Biochemist: A phenylalanine stands out on this target, a DinB-like domain-containing protein, on a helix that also carries a cluster of histidines. Here is the target sequence: MPEIIQQLDHLLERGTELIKNSSENELKFKPLPDKWSKKEILGHLIDSGIHNLQRFTEIQFETKPYKIRKYNQNELVNVNHYNEASSEEILSFWLAINERIKKVIELQDEQTLAYQIEIGKAEKSDFKFLIEDYVHHMEHHLHQIAKSHN

The starting design is a 68-residue minibinder: MLEKIAEKVLDALEPGSDMFHFIIRLAYKRVKEAGGTKAEFKKEAKKIIKDFPEDSEELKEYLDSVDN

Modelled complex:
């Protein structure tokens, strides 16, 4: 997993740069009422981190195949009021969650990465893919934050 | 290639959920490992989506429209 840790480090540095180099008005801007601001996208990445940290730790001791449950991303962004939060607070929390996630990923080996997961009713995959998807999902949303909106 | 198609699908689906991102990436990995085509990717993604019917109709329509 050294490659995925290196990619995660890069994304954390990139996200920090994107947020710190943006004005508060830019971060809070909502392109449409039903579309997330950059600050709300970062908040969604916090929620993704919370739920995936839970998944990555629980799979160590829960029954396999480990069942992946989706979380309600829109409701979580709404109830957390990320757009009204301090950008420094949410950036700091996002970074802290991901430092813990890195430590958990670093502890995995060939055997644990092969732990089976189940999504939906019957689709199977493994823990390695779950970790890789977490990082790729973060990259996807950081590209959204990097785009300019009027 | 196949990766660019997967990325295009994810970019077109706003807001994308973690689960939809997972579905597209899973379909991509399976078809890439088999050396398959765009059509096989679409078929695999539609198969996986059957487990998520309430959130998947827009994705199915978009997958049908993506260039083979």
């Amino acid at each position: 997993m050294p490659e995925i840790i290196q990619q995660l480090d890069h994304l954390l540095e990139r996200g920090t740069e994107l947020i710190k180099n943006s004005s508060e008005n830019e971060l809070k801007f909502k392109p449409l009422p039903d579309k997330w601001s950059k600050k709300e996208i970062l908040g969604h990445l916090i929620d993704s981190g919370i739920h995936n940290l839970q998944r990555f730790t629980e799979i160590q001791f829960e029954t396999k195949p480990y069942k992946i449950r989706k979380y309600n991303q829109n409701e979580l962004v709404n109830v957390n009021h990320y757009n009204e939060a301090s950008s420094e607070e949410i950036l700091s929390f996002w970074l802290a969650i991901n430092e813990r996630i890195k430590k958990v990923i670093e502890l995995q080996d060939e055997q644990t990465l092969a732990y089976q997961i189940e999504i939906g009713k019957a689709e199977k995959s493994d823990f390695k893919f779950l970790i890789e998807d977490y990082v790729h999902h973060m990259e996807h949303h950081l590209h959204q934050i990097a785009k300019s909106h009027n | 290639m196949l990766e660019k198609i997967a990325e295009k699908v994810l970019d077109a689906l706003e807001p994308g959920s973690d689960m939809f991102h997972f579905i597209i990436r899973l379909a991509y990995k399976r078809v890439k490992e088999a050396g398959g085509t765009k059509a096989e990717f679409k078929k695999e993604a539609k198969k996986i989506i059957k487990d998520f019917p309430e959130d998947s109709e827009e994705l199915k329509e978009y997958l049908d429209s993506v260039d083979n």

How do they meet?

Structural biologist: That phenylalanine, target Phe129, lies against Phe22, Arg25, Leu26 and Lys29 of the binder's second helix, while the preceding binder loop reaches target Tyr71 and Gln73. Every structure and binding outcome here is predicted, and none is measured.

Biochemist: Let's compare each mutant with the best design so far, the parent sequence. Binder Pro15, in that loop, only grazes target Gln73. Does the design bind better with p.Pro15Leu?

Structural biologist: No, it is predicted to bind about the same. Leucine rests against target Trp36, but that hydrophobic contact seems to add little. Proline stays.

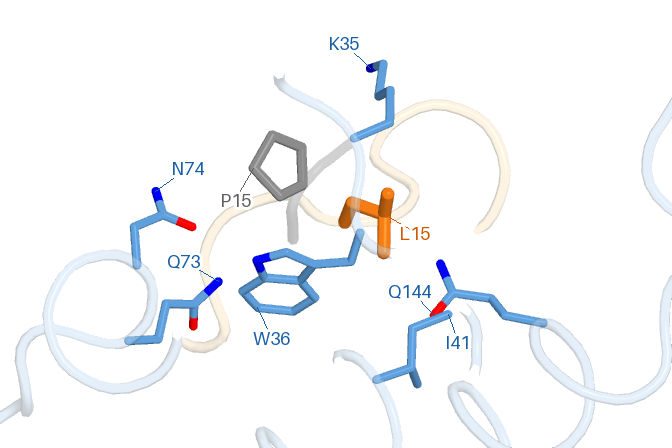
The p.Pro15Leu edit, with the old side chain gray, the new one orange, and target residues, including Trp36 and Gln73, blue. In every panel, a dashed line is a polar contact in that particular model; the description keeps to bonds found in a majority of the models.

Biochemist: Binder Phe52, in another loop, leans on target Ile119 and Gly120. Suppose p.Phe52Leu were introduced. What would happen to binding?

Structural biologist: Little change is predicted. The smaller leucine just brushes target Gly120, and binder Glu14 picks up target Gln144. The ring appears dispensable, though the parent sequence keeps it.

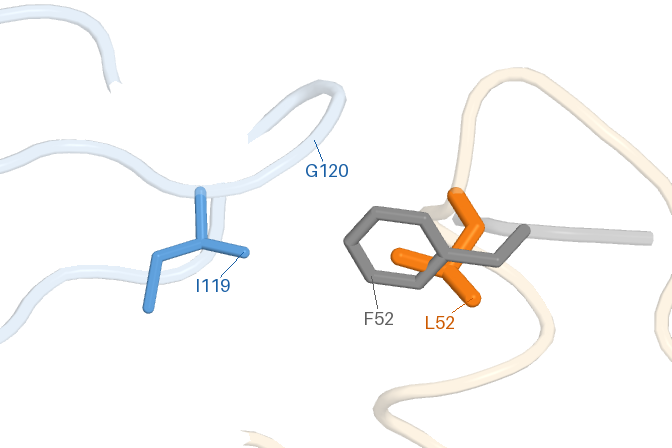
The p.Phe52Leu edit beside target Ile119 and Gly120.

Biochemist: Binder Leu10, in the first helix, skims target His140, and binder Ser17, in the loop, skims target Gln73. Will p.Leu10Gln with p.Ser17Leu let the binder engage more strongly?

Structural biologist: No, less strongly in the prediction, and both are dropped. The binder cannot be placed reliably, so there are no contacts to explain the loss, and either edit could be responsible.

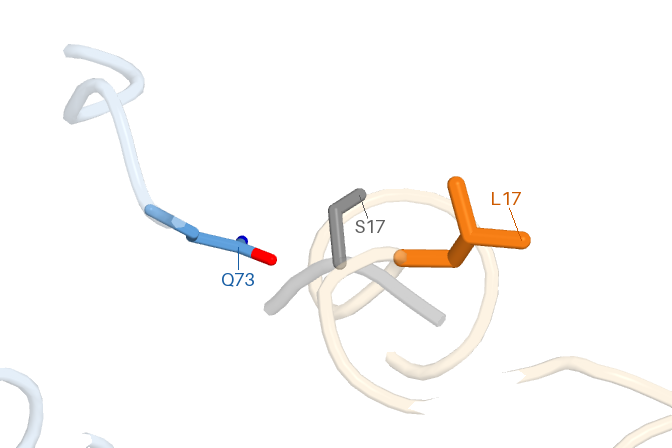
The p.Ser17Leu edit near target Gln73.

Biochemist: Binder His21, in the second helix, hydrogen-bonds to target Asp133 and His136 and sits against His136, His137 and His140. Is p.His21Ser affinity-enhancing, affinity-reducing or neutral?

Structural biologist: Neutral, as modelled. Serine makes no lasting contact, and binder Asp18 loses contacts with target Tyr71. Histidine stays, but its hydrogen bonds may bring little net gain, since polar groups must give up water to form them.

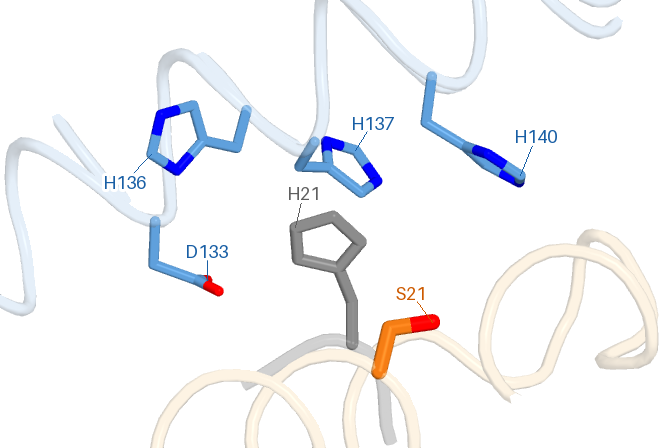
The p.His21Ser edit facing target Asp133, His136, His137 and His140.

Biochemist: Take that same histidine, with the same partners. Does the design bind better with p.His21Phe?

Structural biologist: Yes, better by prediction, and Phe21 enters the parent sequence. The ring itself only grazes target Asp133, but the binder shifts. Its Glu14 and Asp18 form salt bridges with target Lys70 and Arg55, respectively, and its Gly16 pairs backbones with target Gln73. Binder Asp18 also lets go of target His137. The gain plausibly comes from this reseated loop.

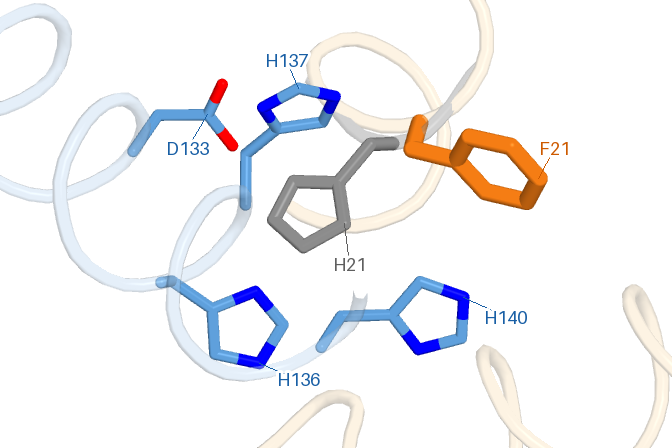
The p.His21Phe edit facing target Asp133, His136, His137 and His140.

Biochemist: Binder Asp55, in the fourth helix, now forms a salt bridge with target Lys35. What would happen with p.Asp55Trp?

Structural biologist: Binding is expected to weaken, so aspartate stays. Tryptophan finds no stable partner, the binder moves, and its loop loses backbone bonds to target Tyr71 and Gln73. Trading a charge pair for bulk probably unsettles the arrangement.

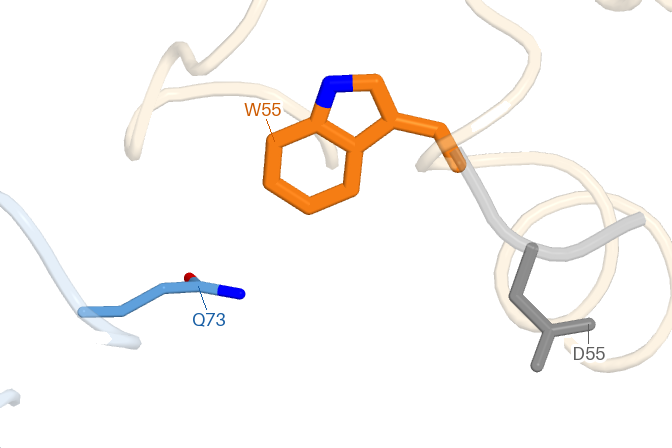
The p.Asp55Trp edit and target Gln73, with the old binder laid onto the new pose.

Biochemist: Binder Phe21 grazes target Asp133. A turn along, binder Arg25 forms a salt bridge with that aspartate and lies against target Phe129 and His136. Will p.Phe21Tyr with p.Arg25Lys strengthen engagement?

Structural biologist: No, predicted engagement is far weaker, with no dependable placement, and neither is kept. Both look conservative, but the added hydroxyl may fit poorly, or lysine may miss arginine's reach and hydrogen-bonding geometry. This mutant cannot separate the two.

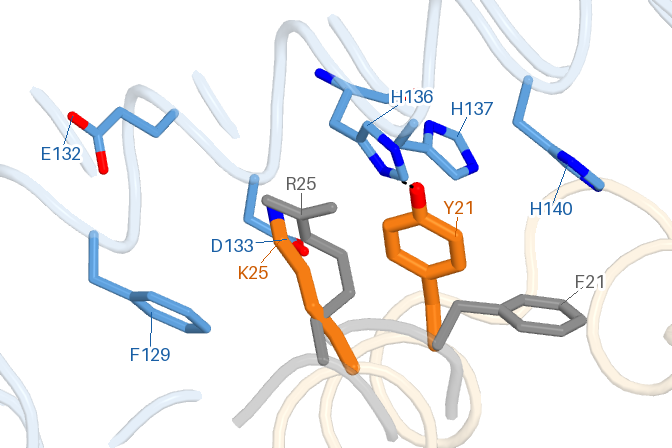
The p.Phe21Tyr and p.Arg25Lys edits near target Phe129, Asp133 and His136.

Biochemist: Then classify p.Arg25Phe alone, which replaces the arginine that bridges to target Asp133.

Structural biologist: Affinity-reducing, as computed. The ring contacts target Phe129, Glu132, Asp133 and His136, but cannot pair with a charge. The binder shifts and loses its salt bridges to target Lys70 and Arg55. Arginine stays, and probably suits this spot by offering both packing and positive charge.

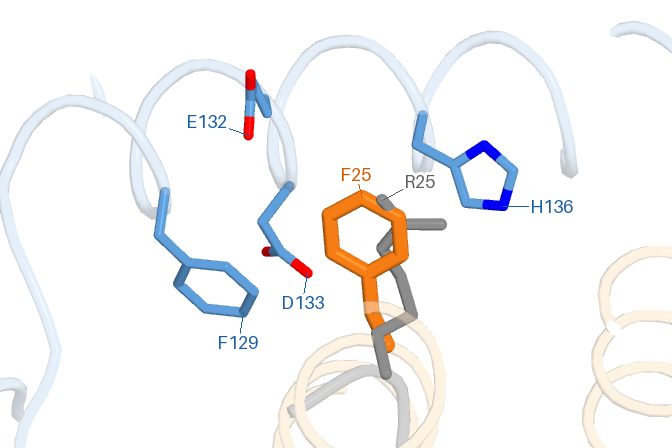
The p.Arg25Phe edit among target Phe129, Glu132, Asp133 and His136.

Biochemist: Binder Tyr62, in the fourth helix, rests on target His140. Is binding better with p.Tyr62Asn?

Structural biologist: No, it is predicted to be worse. Asparagine holds no steady contact, and the binder again shifts away from its bridges to target Lys70 and Arg55. Tyrosine is retained; its ring likely helps brace this helix against the target.

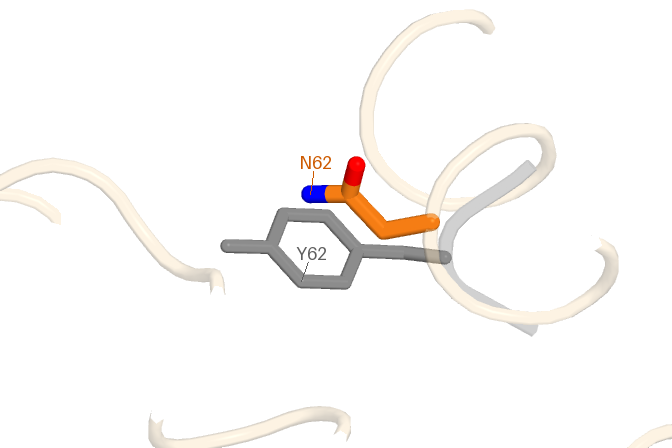
The p.Tyr62Asn edit, with the old binder laid onto the new pose and no target residue close enough to draw.

Biochemist: Further along that helix, binder Ser65 makes a backbone hydrogen bond to target His136. Suppose p.Ser65Asp were introduced?

Structural biologist: Predicted binding improves, and Asp65 is carried forward. It hydrogen-bonds to target His140, and a carboxylate is a good acceptor for histidine, which may explain the gain. Binder Phe22, Glu58 and Glu61 also gain hydrogen bonds, although Glu61 loses a salt bridge to target Lys147.

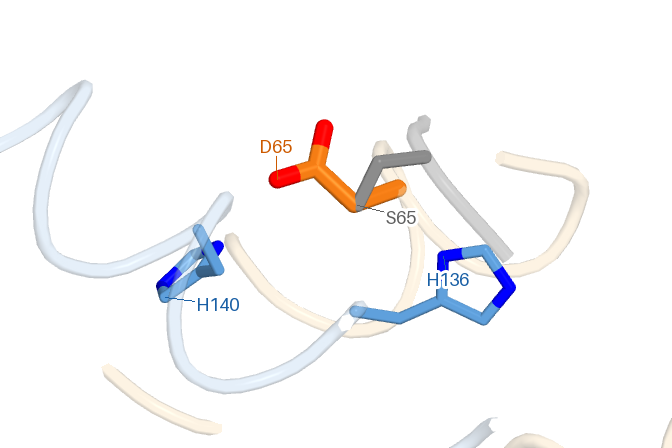
The p.Ser65Asp edit beside target His136 and His140.

Biochemist: Binder Ala12, in the first helix, bonds through its backbone to target Lys70, while Asp67 in the binder's tail has no stable partner. Will p.Ala12Gln with p.Asp67Gly let it engage more strongly?

Structural biologist: Yes, more strongly in the model, and both join the parent sequence. Glutamine keeps the backbone bond, adds a hydrogen bond to the backbone of target Lys121 and lies against target Glu123. Glycine stays out of contact. Glutamine's reach is a tempting explanation, but neither edit is tested alone.

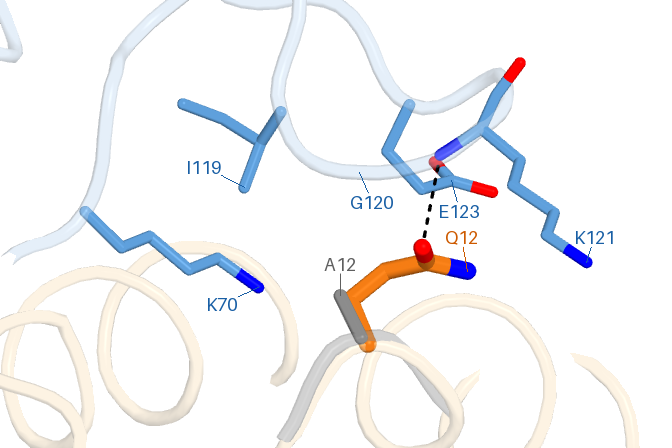
The p.Ala12Gln edit near target Lys70, Lys121 and Glu123.

Biochemist: Binder Phe21 now nestles against target His136 and His137. How would you classify p.Phe21Lys?

Structural biologist: Strongly affinity-reducing, by prediction, so it is discarded. No reliable pose emerges. My inference is that burying a positive charge among the target's histidines is costly, even with target Asp133 nearby, since the small, uncharged serine is tolerated in the earlier mutant.

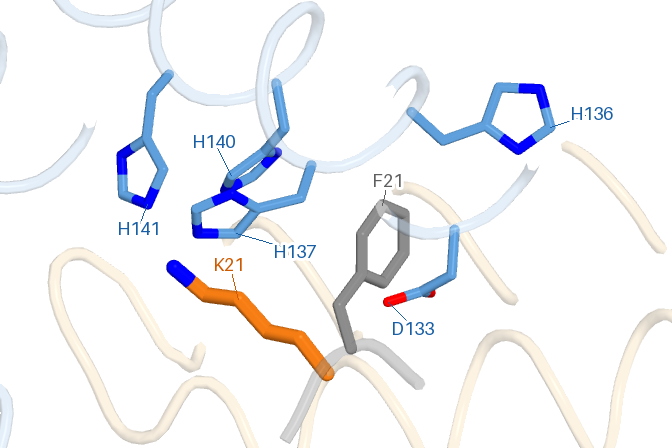
The p.Phe21Lys edit facing target Asp133, His136, His137, His140 and His141.

Biochemist: Binder Glu58, in the fourth helix, hydrogen-bonds to target Gln73. Does the design bind better with p.Glu58Asp?

Structural biologist: No, far worse in the prediction, and glutamate stays. Aspartate bonds to target Gln144 instead. Binder Gln12 and Glu14 lose contacts with target Lys70, and binder Glu57 loses its salt bridge to target Lys35. Holding the same charge closer to the helix may disturb the wider fit.

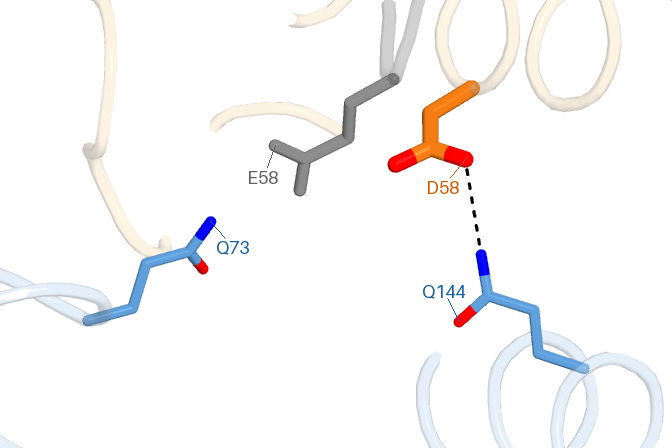
The p.Glu58Asp edit with target Gln73 and Gln144.

Biochemist: Binder Ser17 skims the target loop around Tyr71, and binder Arg25 bridges to target Asp133. Binder Arg30, in the second helix, pairs with target Glu123 and the Lys124 backbone, while binder Tyr62 meets target His140 and His141. What would p.Ser17Ile, p.Arg25Met, p.Arg30Tyr and p.Tyr62Thr do together?

Structural biologist: Binding is expected to weaken greatly, and none is kept. Isoleucine settles against the target loop and methionine preserves the old packing, but tyrosine and threonine make only glancing contacts. Losing both arginine salt bridges is a plausible cause, though the blame cannot be assigned to one edit.

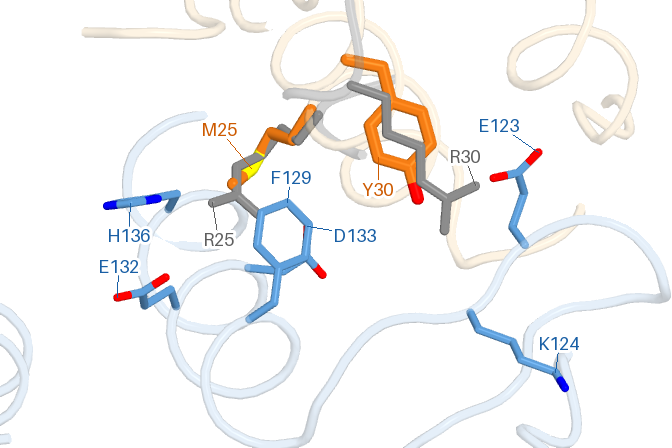
The p.Arg25Met and p.Arg30Tyr edits near target Glu123, Lys124, Phe129 and Asp133.

Biochemist: Binder Leu13, in the loop, has no lasting target contact. Will p.Leu13Val make engagement stronger?

Structural biologist: No, it is modelled as weaker, so leucine remains. Valine has no target partner either, so direct contacts don't explain it. Neighbouring binder Gln12 and Glu14 lose contacts with target Lys70, suggesting an effect on loop shape.

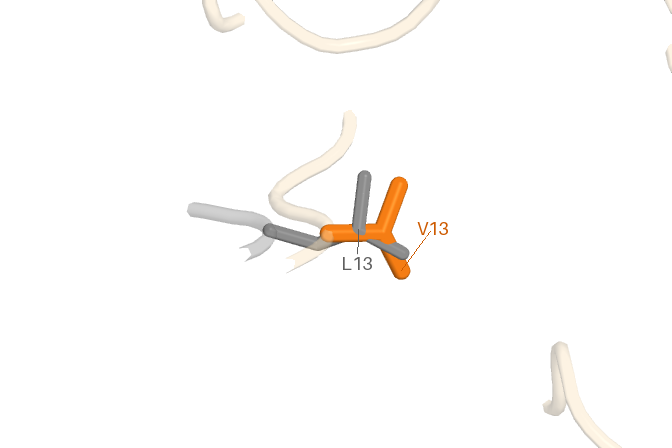
The p.Leu13Val edit, with no target residue close enough to draw.

Biochemist: Binder Phe20, in the second helix, brushes target Gln73, and binder Phe21 rests on target His136 and His137. In the binder's fourth helix, Ser56 has no steady partner and Glu58 bonds to target Gln73. Classify the mutant combining p.Phe20Asn, p.Phe21His, p.Ser56Gln and p.Glu58Leu.

Structural biologist: Affinity-enhancing, as predicted, and all four are adopted. The restored histidine keeps the ring's packing and hydrogen-bonds to target Asp133 and His136. Asparagine and glutamine make no stable contact, and leucine lightly touches target Gln73, His140 and His141. No single edit earns the credit, but histidine evidently fits this background, and binder position 58 can do without a charge.

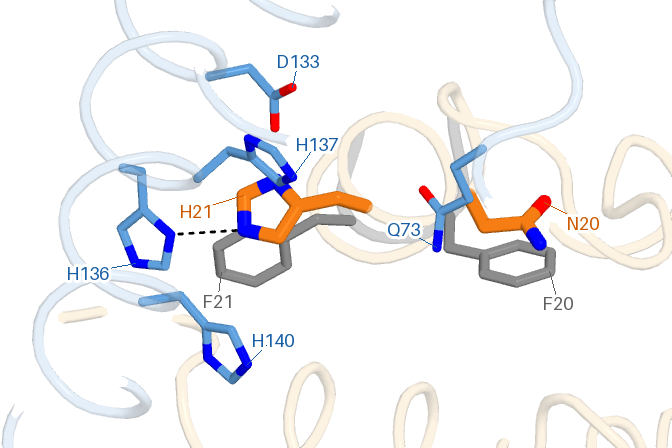
The p.Phe21His and p.Phe20Asn edits near target Gln73, Asp133, His136 and His137.

Biochemist: Binder Lys8, in the first helix, scarcely reaches target Glu123. Is binding better with p.Lys8Glu?

Structural biologist: No, about the same as computed, and lysine stays. Glutamate makes the same marginal contact, probably too loose for the charge reversal to matter.

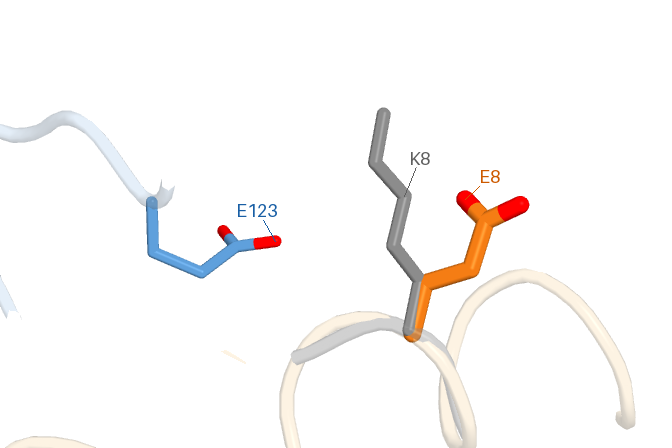
The p.Lys8Glu edit near target Glu123.

Biochemist: In the loop, binder Gly16 shares a backbone hydrogen bond with target Gln73. Suppose p.Gly16His were introduced?

Structural biologist: Predicted binding weakens sharply, and glycine stays. Histidine lies against target His140 in a shifted pose, and binder Gln12 loses target Lys70 and Glu123. The loop may need glycine's small size or its unusual backbone angles.

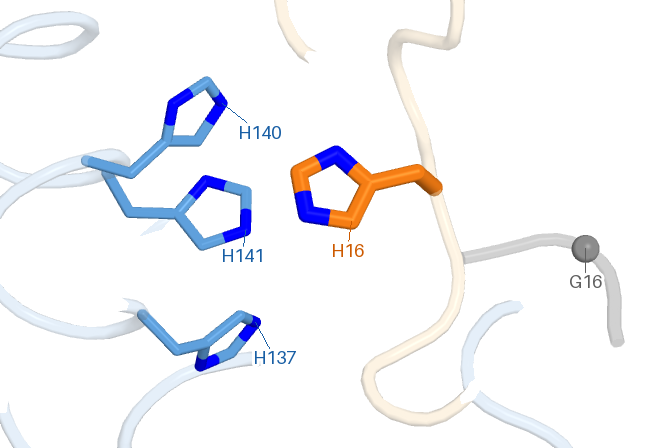
The p.Gly16His edit near target His137, His140 and His141, with the old binder laid onto the new pose.

Biochemist: Which design comes out best overall?

Structural biologist: The one carrying p.Ala12Gln, p.Phe20Asn, p.Ser56Gln, p.Glu58Leu, p.Ser65Asp and p.Asp67Gly, with histidine back at position 21. It is predicted to bind far better than the start, with a confidently modelled interface. Its sequence is: MLEKIAEKVLDQLEPGSDMNHFIIRLAYKRVKEAGGTKAEFKKEAKKIIKDFPEDQELLKEYLDDVGN

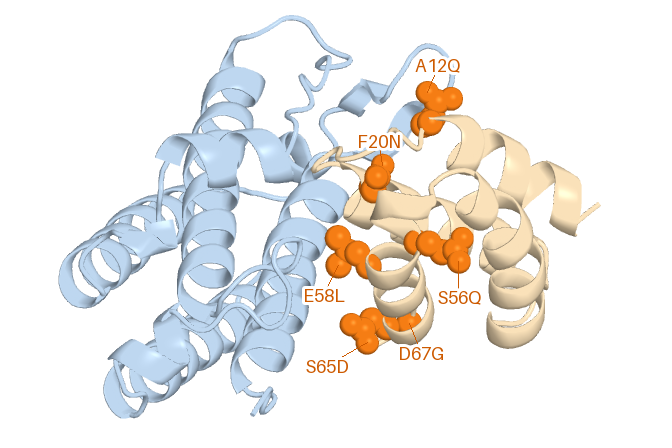
The whole final complex, with the target pale blue, the binder pale orange, and side chains that differ from the start as orange spheres.

Biochemist: So what does this target want from a binder?

Structural biologist: The predictions favor a helix that covers target Phe129 with hydrophobic side chains, here binder Phe22 and Leu26, although neither is varied. They favor binder Arg25 opposite target Asp133 and, less certainly, binder Arg30 opposite target Glu123. Against the target's histidines, they favor histidine or phenylalanine at binder position 21, tyrosine at 62 and aspartate at 65.

Around the binder's loop, the favored design keeps Leu13 and Gly16, uses Gln12 to reach target Glu123, and sets acidic Glu14 and Asp18 against target Lys70 and Arg55. The predictions disfavor lysine at binder position 21, bulk at 16 or 55, phenylalanine at 25, asparagine at 62, and even the modest shortening to valine at 13 or aspartate at 58.